# Substitutions in an antibody Fv against a Lactobacillus rhodanese domain-containing protein

The target, a rhodanese domain-containing protein from Lactobacillus: MTAISIKDINRHLNGSSNCYIIDVRSPVEFATGHIPKSINFPLDELHNFKFPKHHSYLFICNNGKRAKAAYKHLKEMGYSYIFHVKENIFSWSGQLSYDF

The starting Fv, numbered sequentially along each chain: VH: QVQLPESGPRLVKPSETLSLTCSVSGEISPDYLVLDTWIRQHPGKGLEWIGNIFDNGRSNYSPSLKTRLTISIDTSKNQFYLRLNSATAADTAVYYCARTWRDKYASPYDQGIKEVWGQGTTVTVSS VL: DIVMTQSPLSLPVTPGEPASISCRSSQSLQSSDGKNRLDWYLQKPGQSPQLLIYLASKRASGVPDRFSGSGSGTYFTLKISRVEAEDVGVYYCMQALVYPSTFGQGTKVEIK

The two are predicted to dock like this:
Amino acid sequence: MTAISIKDINRHLNGSSNCYIIDVRSPVEFATGHIPKSINFPLDELHNFKFPKHHSYLFICNNGKRAKAAYKHLKEMGYSYIFHVKENIFSWSGQLSYDF
Amino acid sequence: QVQLPESGPRLVKPSETLSLTCSVSGEISPDYLVLDTWIRQHPGKGLEWIGNIFDNGRSNYSPSLKTRLTISIDTSKNQFYLRLNSATAADTAVYYCARTWRDKYASPYDQGIKEVWGQGTTVTVSS
Amino acid sequence: DIVMTQSPLSLPVTPGEPASISCRSSQSLQSSDGKNRLDWYLQKPGQSPQLLIYLASKRASGVPDRFSGSGSGTYFTLKISRVEAEDVGVYYCMQALVYPSTFGQGTKVEIK
């Protein structure tokens, strides 16, 4: 199942040592609040995505639309261990980081 | 330049709402990311972060105050606000506002940040 | 919440001599970009706090170059190369990585 709930993010992170959260929002959106340890890679720059294909990636954004688009784009680039989060990042129940 | 609208101490009765305004002089370009922060300092104690708000309206609150606290912004007036409901003697403190800003599109490590603090407003919660 | 612990809490100094203050965090302050989200503040007597150092080592605008910050992860140091009388006050470290931001308990620097 490639669409996941935000509540399941920790389960995916704990199930693999090489699982990363990719925040596909703009740099400004990322700066104002993001899940700790997530990596900002804006959707319009995904053609430059060069991370290892054997790792797992969870795409996240504000409403799931950009995350789903990122998933489809990376699938066409040959990535297999990719998922997209359905919910708004601000539904995250844990602490948020900021980048000011 | 960050300023509070009043310079004197405020007296608030228990159970009433503590309400402060921070008025900022000077225009900030829309190319900046702006973060407005409230900090307080109890008598003889250190600094305590209360909460903040970004110019897009995203706010964050100290967990210990979250149920009583509202921080809001009016960008057209260049003001931001603190409202703390159900005040108690434990809320007696000097309240500071601060504005921090940086270029939206450049790394703060490369382009730096700017920060200005208000002079502080003494709030006493007493019967 | 990330707990910030400063040492020493009181630091008597002689003008012209160096001074050093340390700050330890209960969790790493390094963000995904490799930068450490640790700020240093000075509150002079009767004044509002002022930012001295951000991102562990960057001096804020107008801060004299006798102030320097260093460290990474969970341990950070503020150094004053030659203390001046105007440097007295309470110094705070603050983590700026996660909400809620948290301050150390403060280090009072005073002339002995």

All structures and outcomes here are computed predictions, not measurements.

1. The first variant combines heavy F54Y and N56F in CDR-H2 with K104R in CDR-H3. Phe54 rests against target Thr32 and Phe100, Asn56 grazes Thr32, and Lys104 contacts target Val28. Predicted affinity sinks far below that of the starting sequence. No reliable complex emerges; three larger side chains may crowd the interface.

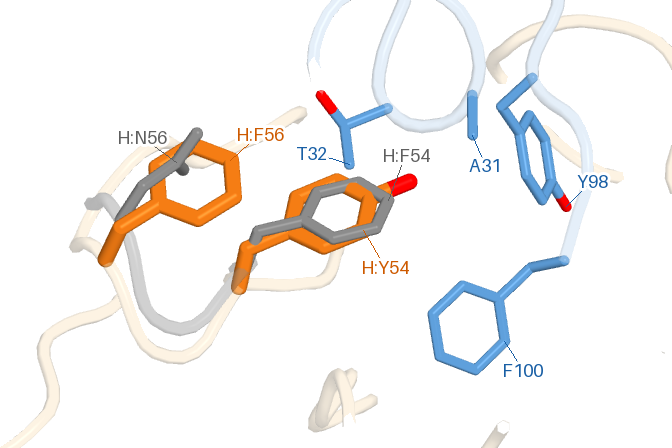
Heavy F54Y and N56F near target Thr32 and Phe100, with old side chains gray, new ones orange and target residues blue. Only one of the repeated predictions is pictured each time, with dashes for its possible hydrogen bonds; the discussion ignores those that don't recur across predictions.

2. Heavy T100A joins light A96T and Y99F in CDR-L3. Heavy Thr100 contacts target Phe100, light Ala96 skims target Tyr98, and light Tyr99 lies against target Leu96 and Tyr98, its backbone hydrogen-bonding to Gln95 and Leu96. The substitutions make predicted binding stronger, and this variant becomes the parent sequence. Ala100 and Phe99 preserve the old contacts, while Thr96 and heavy Phe54 now press on target Tyr98. Heavy Asn56 gains a hydrogen bond to target Thr32, and light Val98 reaches target Leu96. Closer packing may explain the shared gain.

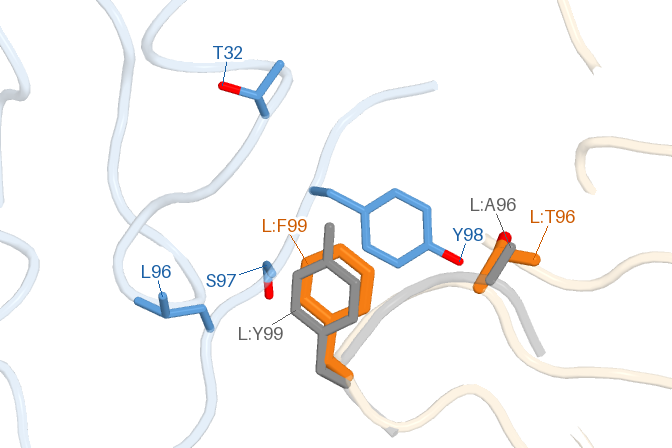
Light Y99F and A96T beside target Leu96, Ser97 and Tyr98.

3. Light T96W, V98F and F99Y alter residues that together cover target Gln95 through Tyr98. Following these substitutions, the binder is expected to bind far less tightly. Trp96 spans target Tyr98 to Phe100, but Phe98 trades Leu96 and Ser97 for Pro36, and Tyr99 keeps only its backbone bonds. Heavy Asn56 also loses its hydrogen bond. The added bulk probably disturbs the fit of CDR-L3.

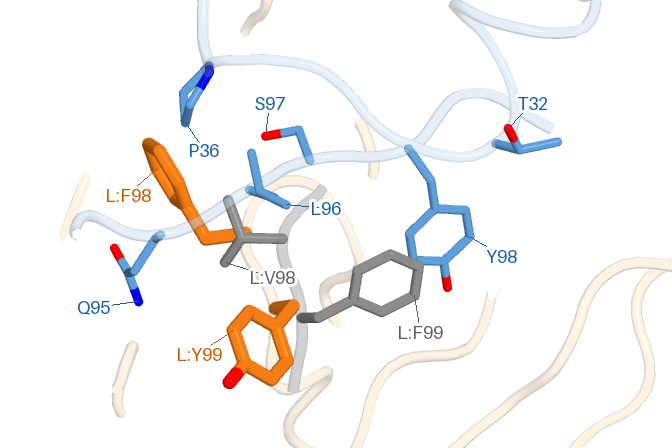
Light F99Y and V98F near target Pro36 and Gln95 through Tyr98.

4. Heavy L33F changes a CDR-H1 contact with target Phe100, while light T96S and F99Y change two contacts with target Tyr98. I'd call this a predicted loser for binding, by a wide margin. Phe33 additionally reaches target Val28, Ala31 and Thr32, and Tyr99 bonds to the Thr32 backbone. However, Ser96 scarcely meets Tyr98, heavy Asn56 loses its bond, and heavy Pro108 leaves target Phe100. The new contacts apparently fail to compensate.

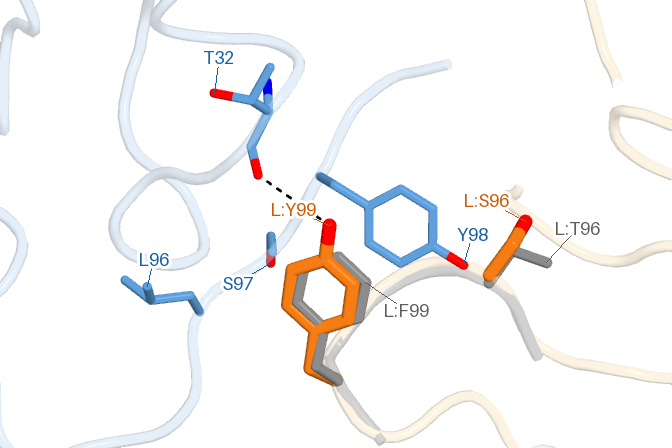
Light F99Y and T96S near target Thr32, Leu96 and Tyr98.

5. Heavy V34P alone replaces a CDR-H1 residue that only brushes target Phe100. Affinity probably falls far below that of the parent sequence. The complex cannot be modelled with confidence. Proline restricts the backbone and lacks an amide hydrogen, so it may misplace the flanking Leu33 and Leu35, both of which contact target Phe100.

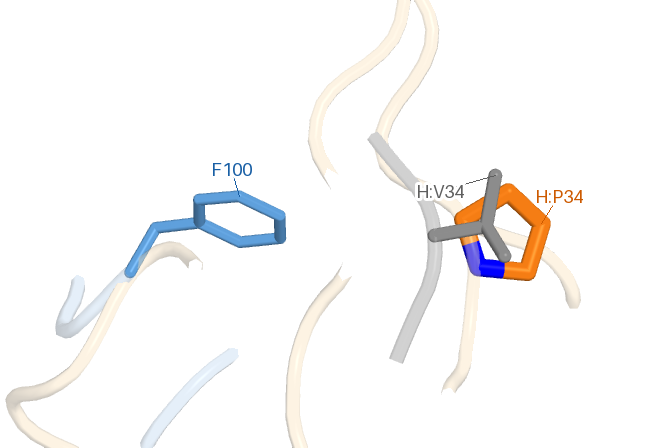
Heavy V34P overlaid on the parent's pose, with target Phe100.

6. Heavy V34A and K104H accompany light R37E in CDR-L1. Val34 grazes target Phe100, Lys104 meets target Val28, and Arg37 forms a salt bridge with target Asp99. The combination makes predicted binding much weaker. No dependable pose results. Glutamate facing Asp99 would turn attraction into repulsion, although the other substitutions may contribute.

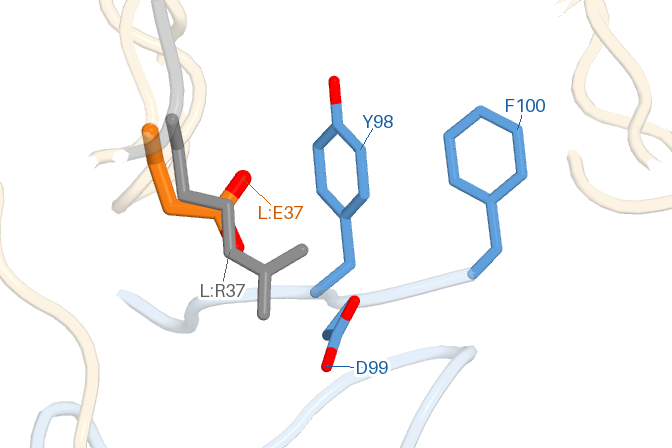
Light R37E near target Tyr98, Asp99 and Phe100.

7. Next come heavy V34E, N56I and R102Q. Val34 borders target Phe100, Asn56 hydrogen-bonds to target Thr32, and Arg102 in CDR-H3 both bonds to the target Asp99 backbone and lies against Phe100. With these changes, the binder should bind far less tightly, according to the prediction. Its placement is uncertain. Isoleucine cannot supply the side-chain hydrogen bond, and both other changes make the surroundings of Asp99 less positive.

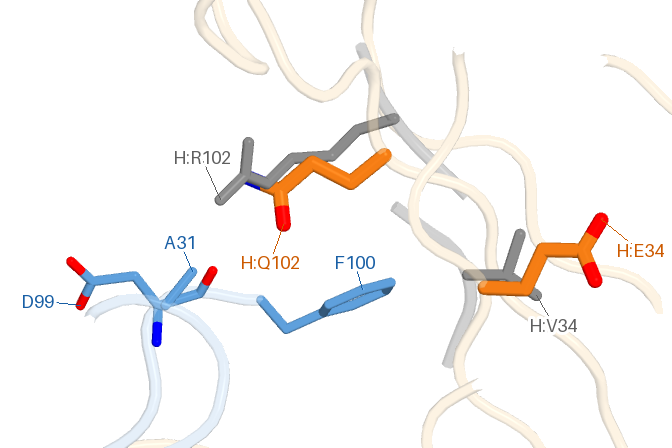
Heavy R102Q and V34E near target Ala31, Asp99 and Phe100.

8. Heavy L35V and R58K are combined with light L97I. Leu35 contacts target Phe100, Arg58 contacts target Phe90, and the Leu97 backbone bonds to target Ser97 and Tyr98. This set is a heavy loser for predicted binding. No trustworthy structure explains why. Though conservative, the changes shorten two contacting side chains and introduce branching beside a hydrogen-bonded backbone.

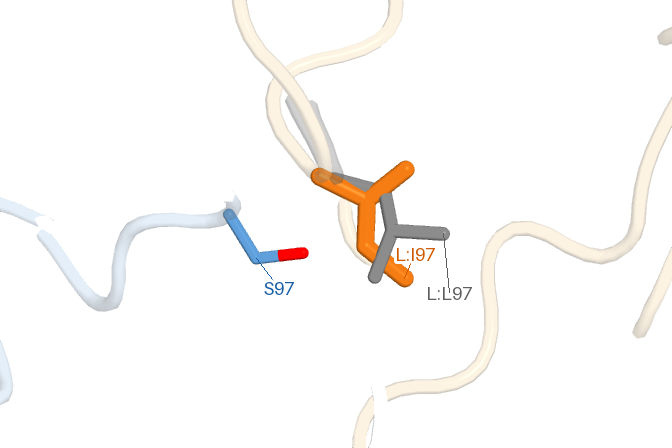
Light L97I beside target Ser97.

9. Heavy N56Y and R102I replace the hydrogen-bond partners of target Thr32 and Asp99, while light V98L enlarges a residue resting on target Gln95 through Ser97. Predicted affinity drops well below that of the parent sequence. The pose is unresolved. As in variant 7, losing Asn56 and Arg102 together is a plausible cause, but their effects cannot be separated.

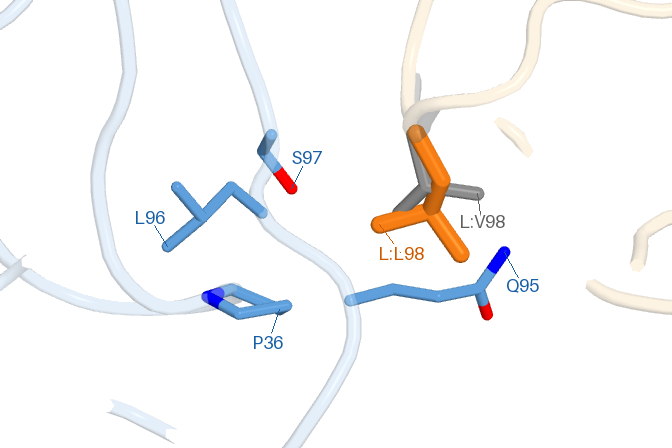
Light V98L near target Pro36, Gln95, Leu96 and Ser97.

10. Heavy V34R and R58V join light S101E. Val34 skims target Phe100, Arg58 lies against target Phe90, and Ser101 hydrogen-bonds to target Tyr98. These substitutions greatly weaken predicted binding. No convincing complex forms. Valine may be too short to reach Phe90, and the two new charges may sit poorly beside aromatic rings.

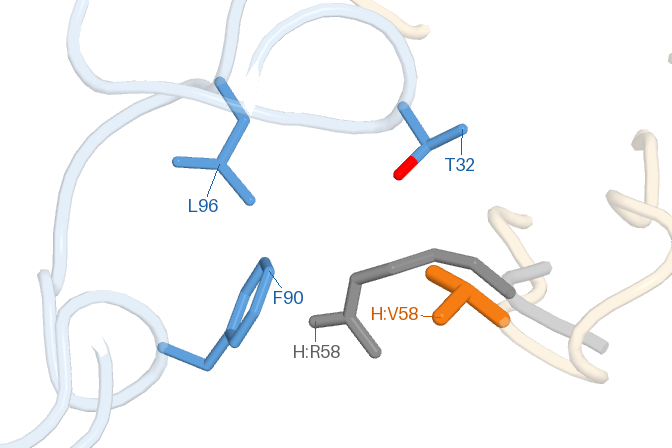
Heavy R58V overlaid on the parent's pose, with target Thr32, Phe90 and Leu96.

11. Heavy Y109P and light K35R change residues without persistent target contacts, while light L97Y changes one whose backbone bonds to target Ser97 and Tyr98. The binder is now predicted to bind more tightly, and all three substitutions enter the parent sequence. Arg35 forms a second salt bridge with target Asp99, Tyr97 retains only the Ser97 bond, and Pro109 makes no lasting contact. Heavy Pro108 leaves target Phe100, and light Val98 leaves Ser97. The added charge pair may outweigh these losses, though it is not tested alone.

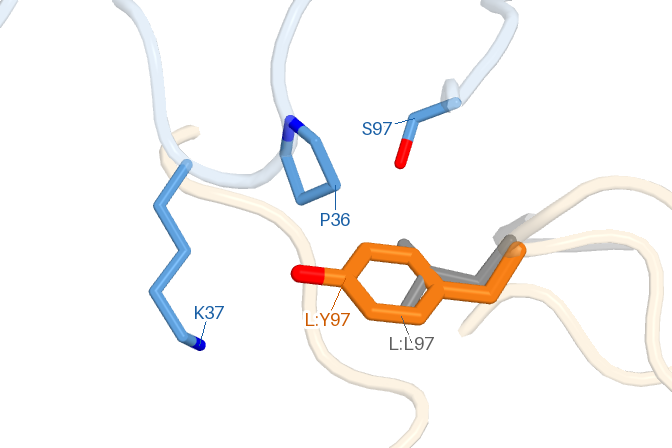
Light L97Y near target Pro36, Lys37 and Ser97.

12. Heavy V34K comes with light Q30W and V98Q. Val34 and Gln30 lightly touch target Phe100 and Lys37, respectively, and Val98 rests on target Gln95 and Leu96. I'd rate this a major loss for predicted binding. Lys34 remains marginal, Trp30 finds no stable partner, and Gln98 shifts to target Ser97. Light Ser32 loses contact with target Lys37, and light Phe99 loses its bond to Gln95, suggesting a loosened light-chain grip.

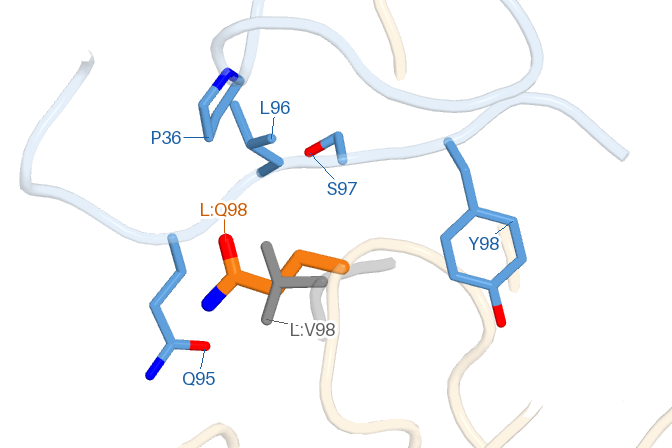
Light V98Q near target Pro36 and Gln95 through Tyr98.

13. Light S101N alone replaces the CDR-L3 serine that hydrogen-bonds to target Tyr98. Predicted affinity rises above that of the parent sequence, and Asn101 is carried forward. It keeps the hydrogen bond and also packs against Tyr98, although light Thr96 loses contact with that residue and light Phe99 no longer packs on target Leu96. A slightly larger, neutral polar side chain seems to fit better here.

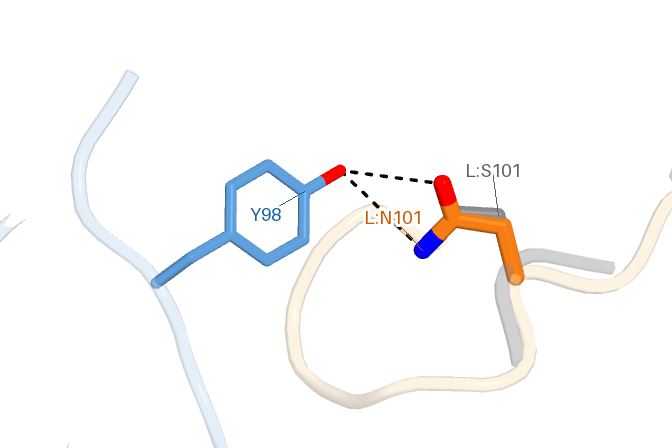
Light S101N beside target Tyr98.

14. Heavy D110R and G112I alter CDR-H3 residues with no lasting target contact, and light R37D replaces a salt-bridge partner of target Asp99. Together they make predicted binding far weaker. No reliable pose is found. As in variant 6, an acid at light position 37 may repel Asp99; replacing the flexible glycine could also distort CDR-H3.

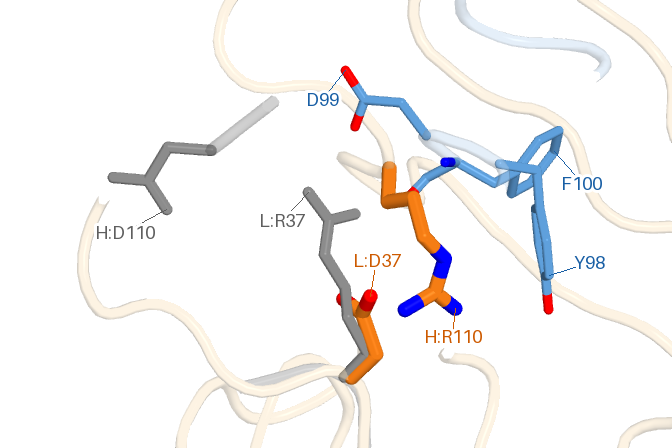
Light R37D and heavy D110R overlaid on the parent's pose, with target Tyr98, Asp99 and Phe100.

15. Heavy Y32L changes a CDR-H1 residue that makes no consistent target contact. Following Y32L, the binder is expected to bind about as tightly as the parent sequence, which is retained. Leu32 likewise stays clear of the target, while heavy Tyr105 loses its contact with target Val28. The ring at position 32 appears to contribute little.

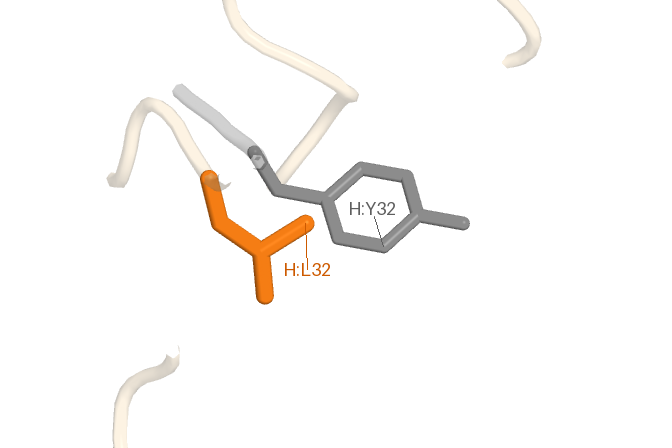
Heavy Y32L, with no target residue close enough to draw.

16. Heavy L35H and F54Q accompany the light reversion Y97L. Leu35 contacts target Phe100, Phe54 contacts target Thr32, Tyr98 and Phe100, and the Tyr97 backbone bonds to target Ser97. I'd call this a decisive loser for predicted binding. The pose is uncertain. Because earlier parents tolerate Leu97, suspicion falls on the two polar replacements beside the target's aromatic rings.

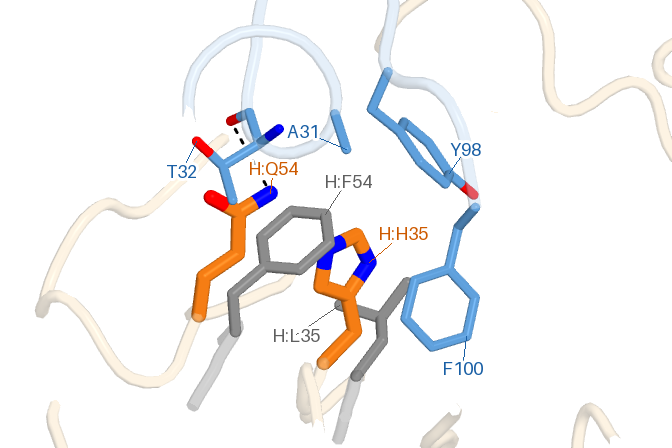
Heavy F54Q and L35H near target Thr32, Tyr98 and Phe100.

Variant 13 is the best overall, with a confidently modelled interface and predicted binding far better than the start. It carries heavy T100A and Y109P, and light K35R, A96T, L97Y, Y99F and S101N.

Its sequence: VH: QVQLPESGPRLVKPSETLSLTCSVSGEISPDYLVLDTWIRQHPGKGLEWIGNIFDNGRSNYSPSLKTRLTISIDTSKNQFYLRLNSATAADTAVYYCARAWRDKYASPPDQGIKEVWGQGTTVTVSS VL: DIVMTQSPLSLPVTPGEPASISCRSSQSLQSSDGRNRLDWYLQKPGQSPQLLIYLASKRASGVPDRFSGSGSGTYFTLKISRVEAEDVGVYYCMQTYVFPNTFGQGTKVEIK

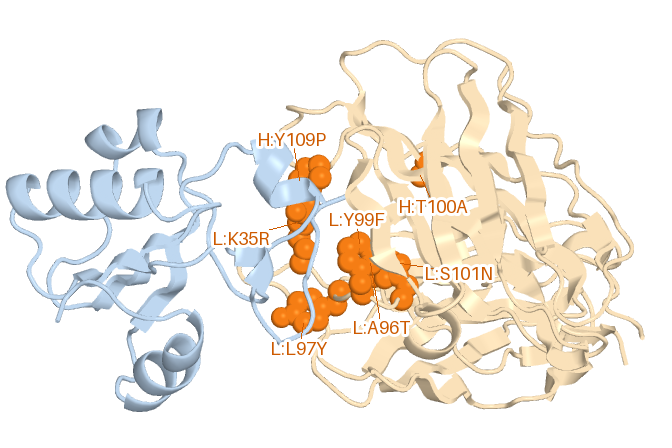
The final complex, with the target pale blue, the binder pale orange and side chains that differ from the start as orange spheres.

The predictions favor a binder that encloses the target's terminal stretch, Gln95 to Phe100. Target Phe100 suits nonpolar packing from heavy Leu33, Leu35, Phe54, Ala100 and Ile113. Target Asp99 suits arginines, with salt bridges from light Arg35 and Arg37 and a bond to its backbone from heavy Arg102. Target Tyr98 suits aromatic neighbors, heavy Phe54 and light Phe99, plus a neutral hydrogen-bonding partner in light Asn101. The CDR-L3 backbone at positions 97 and 99 holds target Gln95 through Ser97, with compact Val98 between them. At the edges, heavy Asn56 bonds to target Thr32 and heavy Arg58 covers target Phe90.

The predictions disfavor proline at heavy position 34, where every variant lacking valine fares poorly. They also argue against acids at light position 37, polar replacements for the hydrophobic residues around target Phe100, and extra bulk at light positions 96 and 98, though these lessons rest on combined substitutions.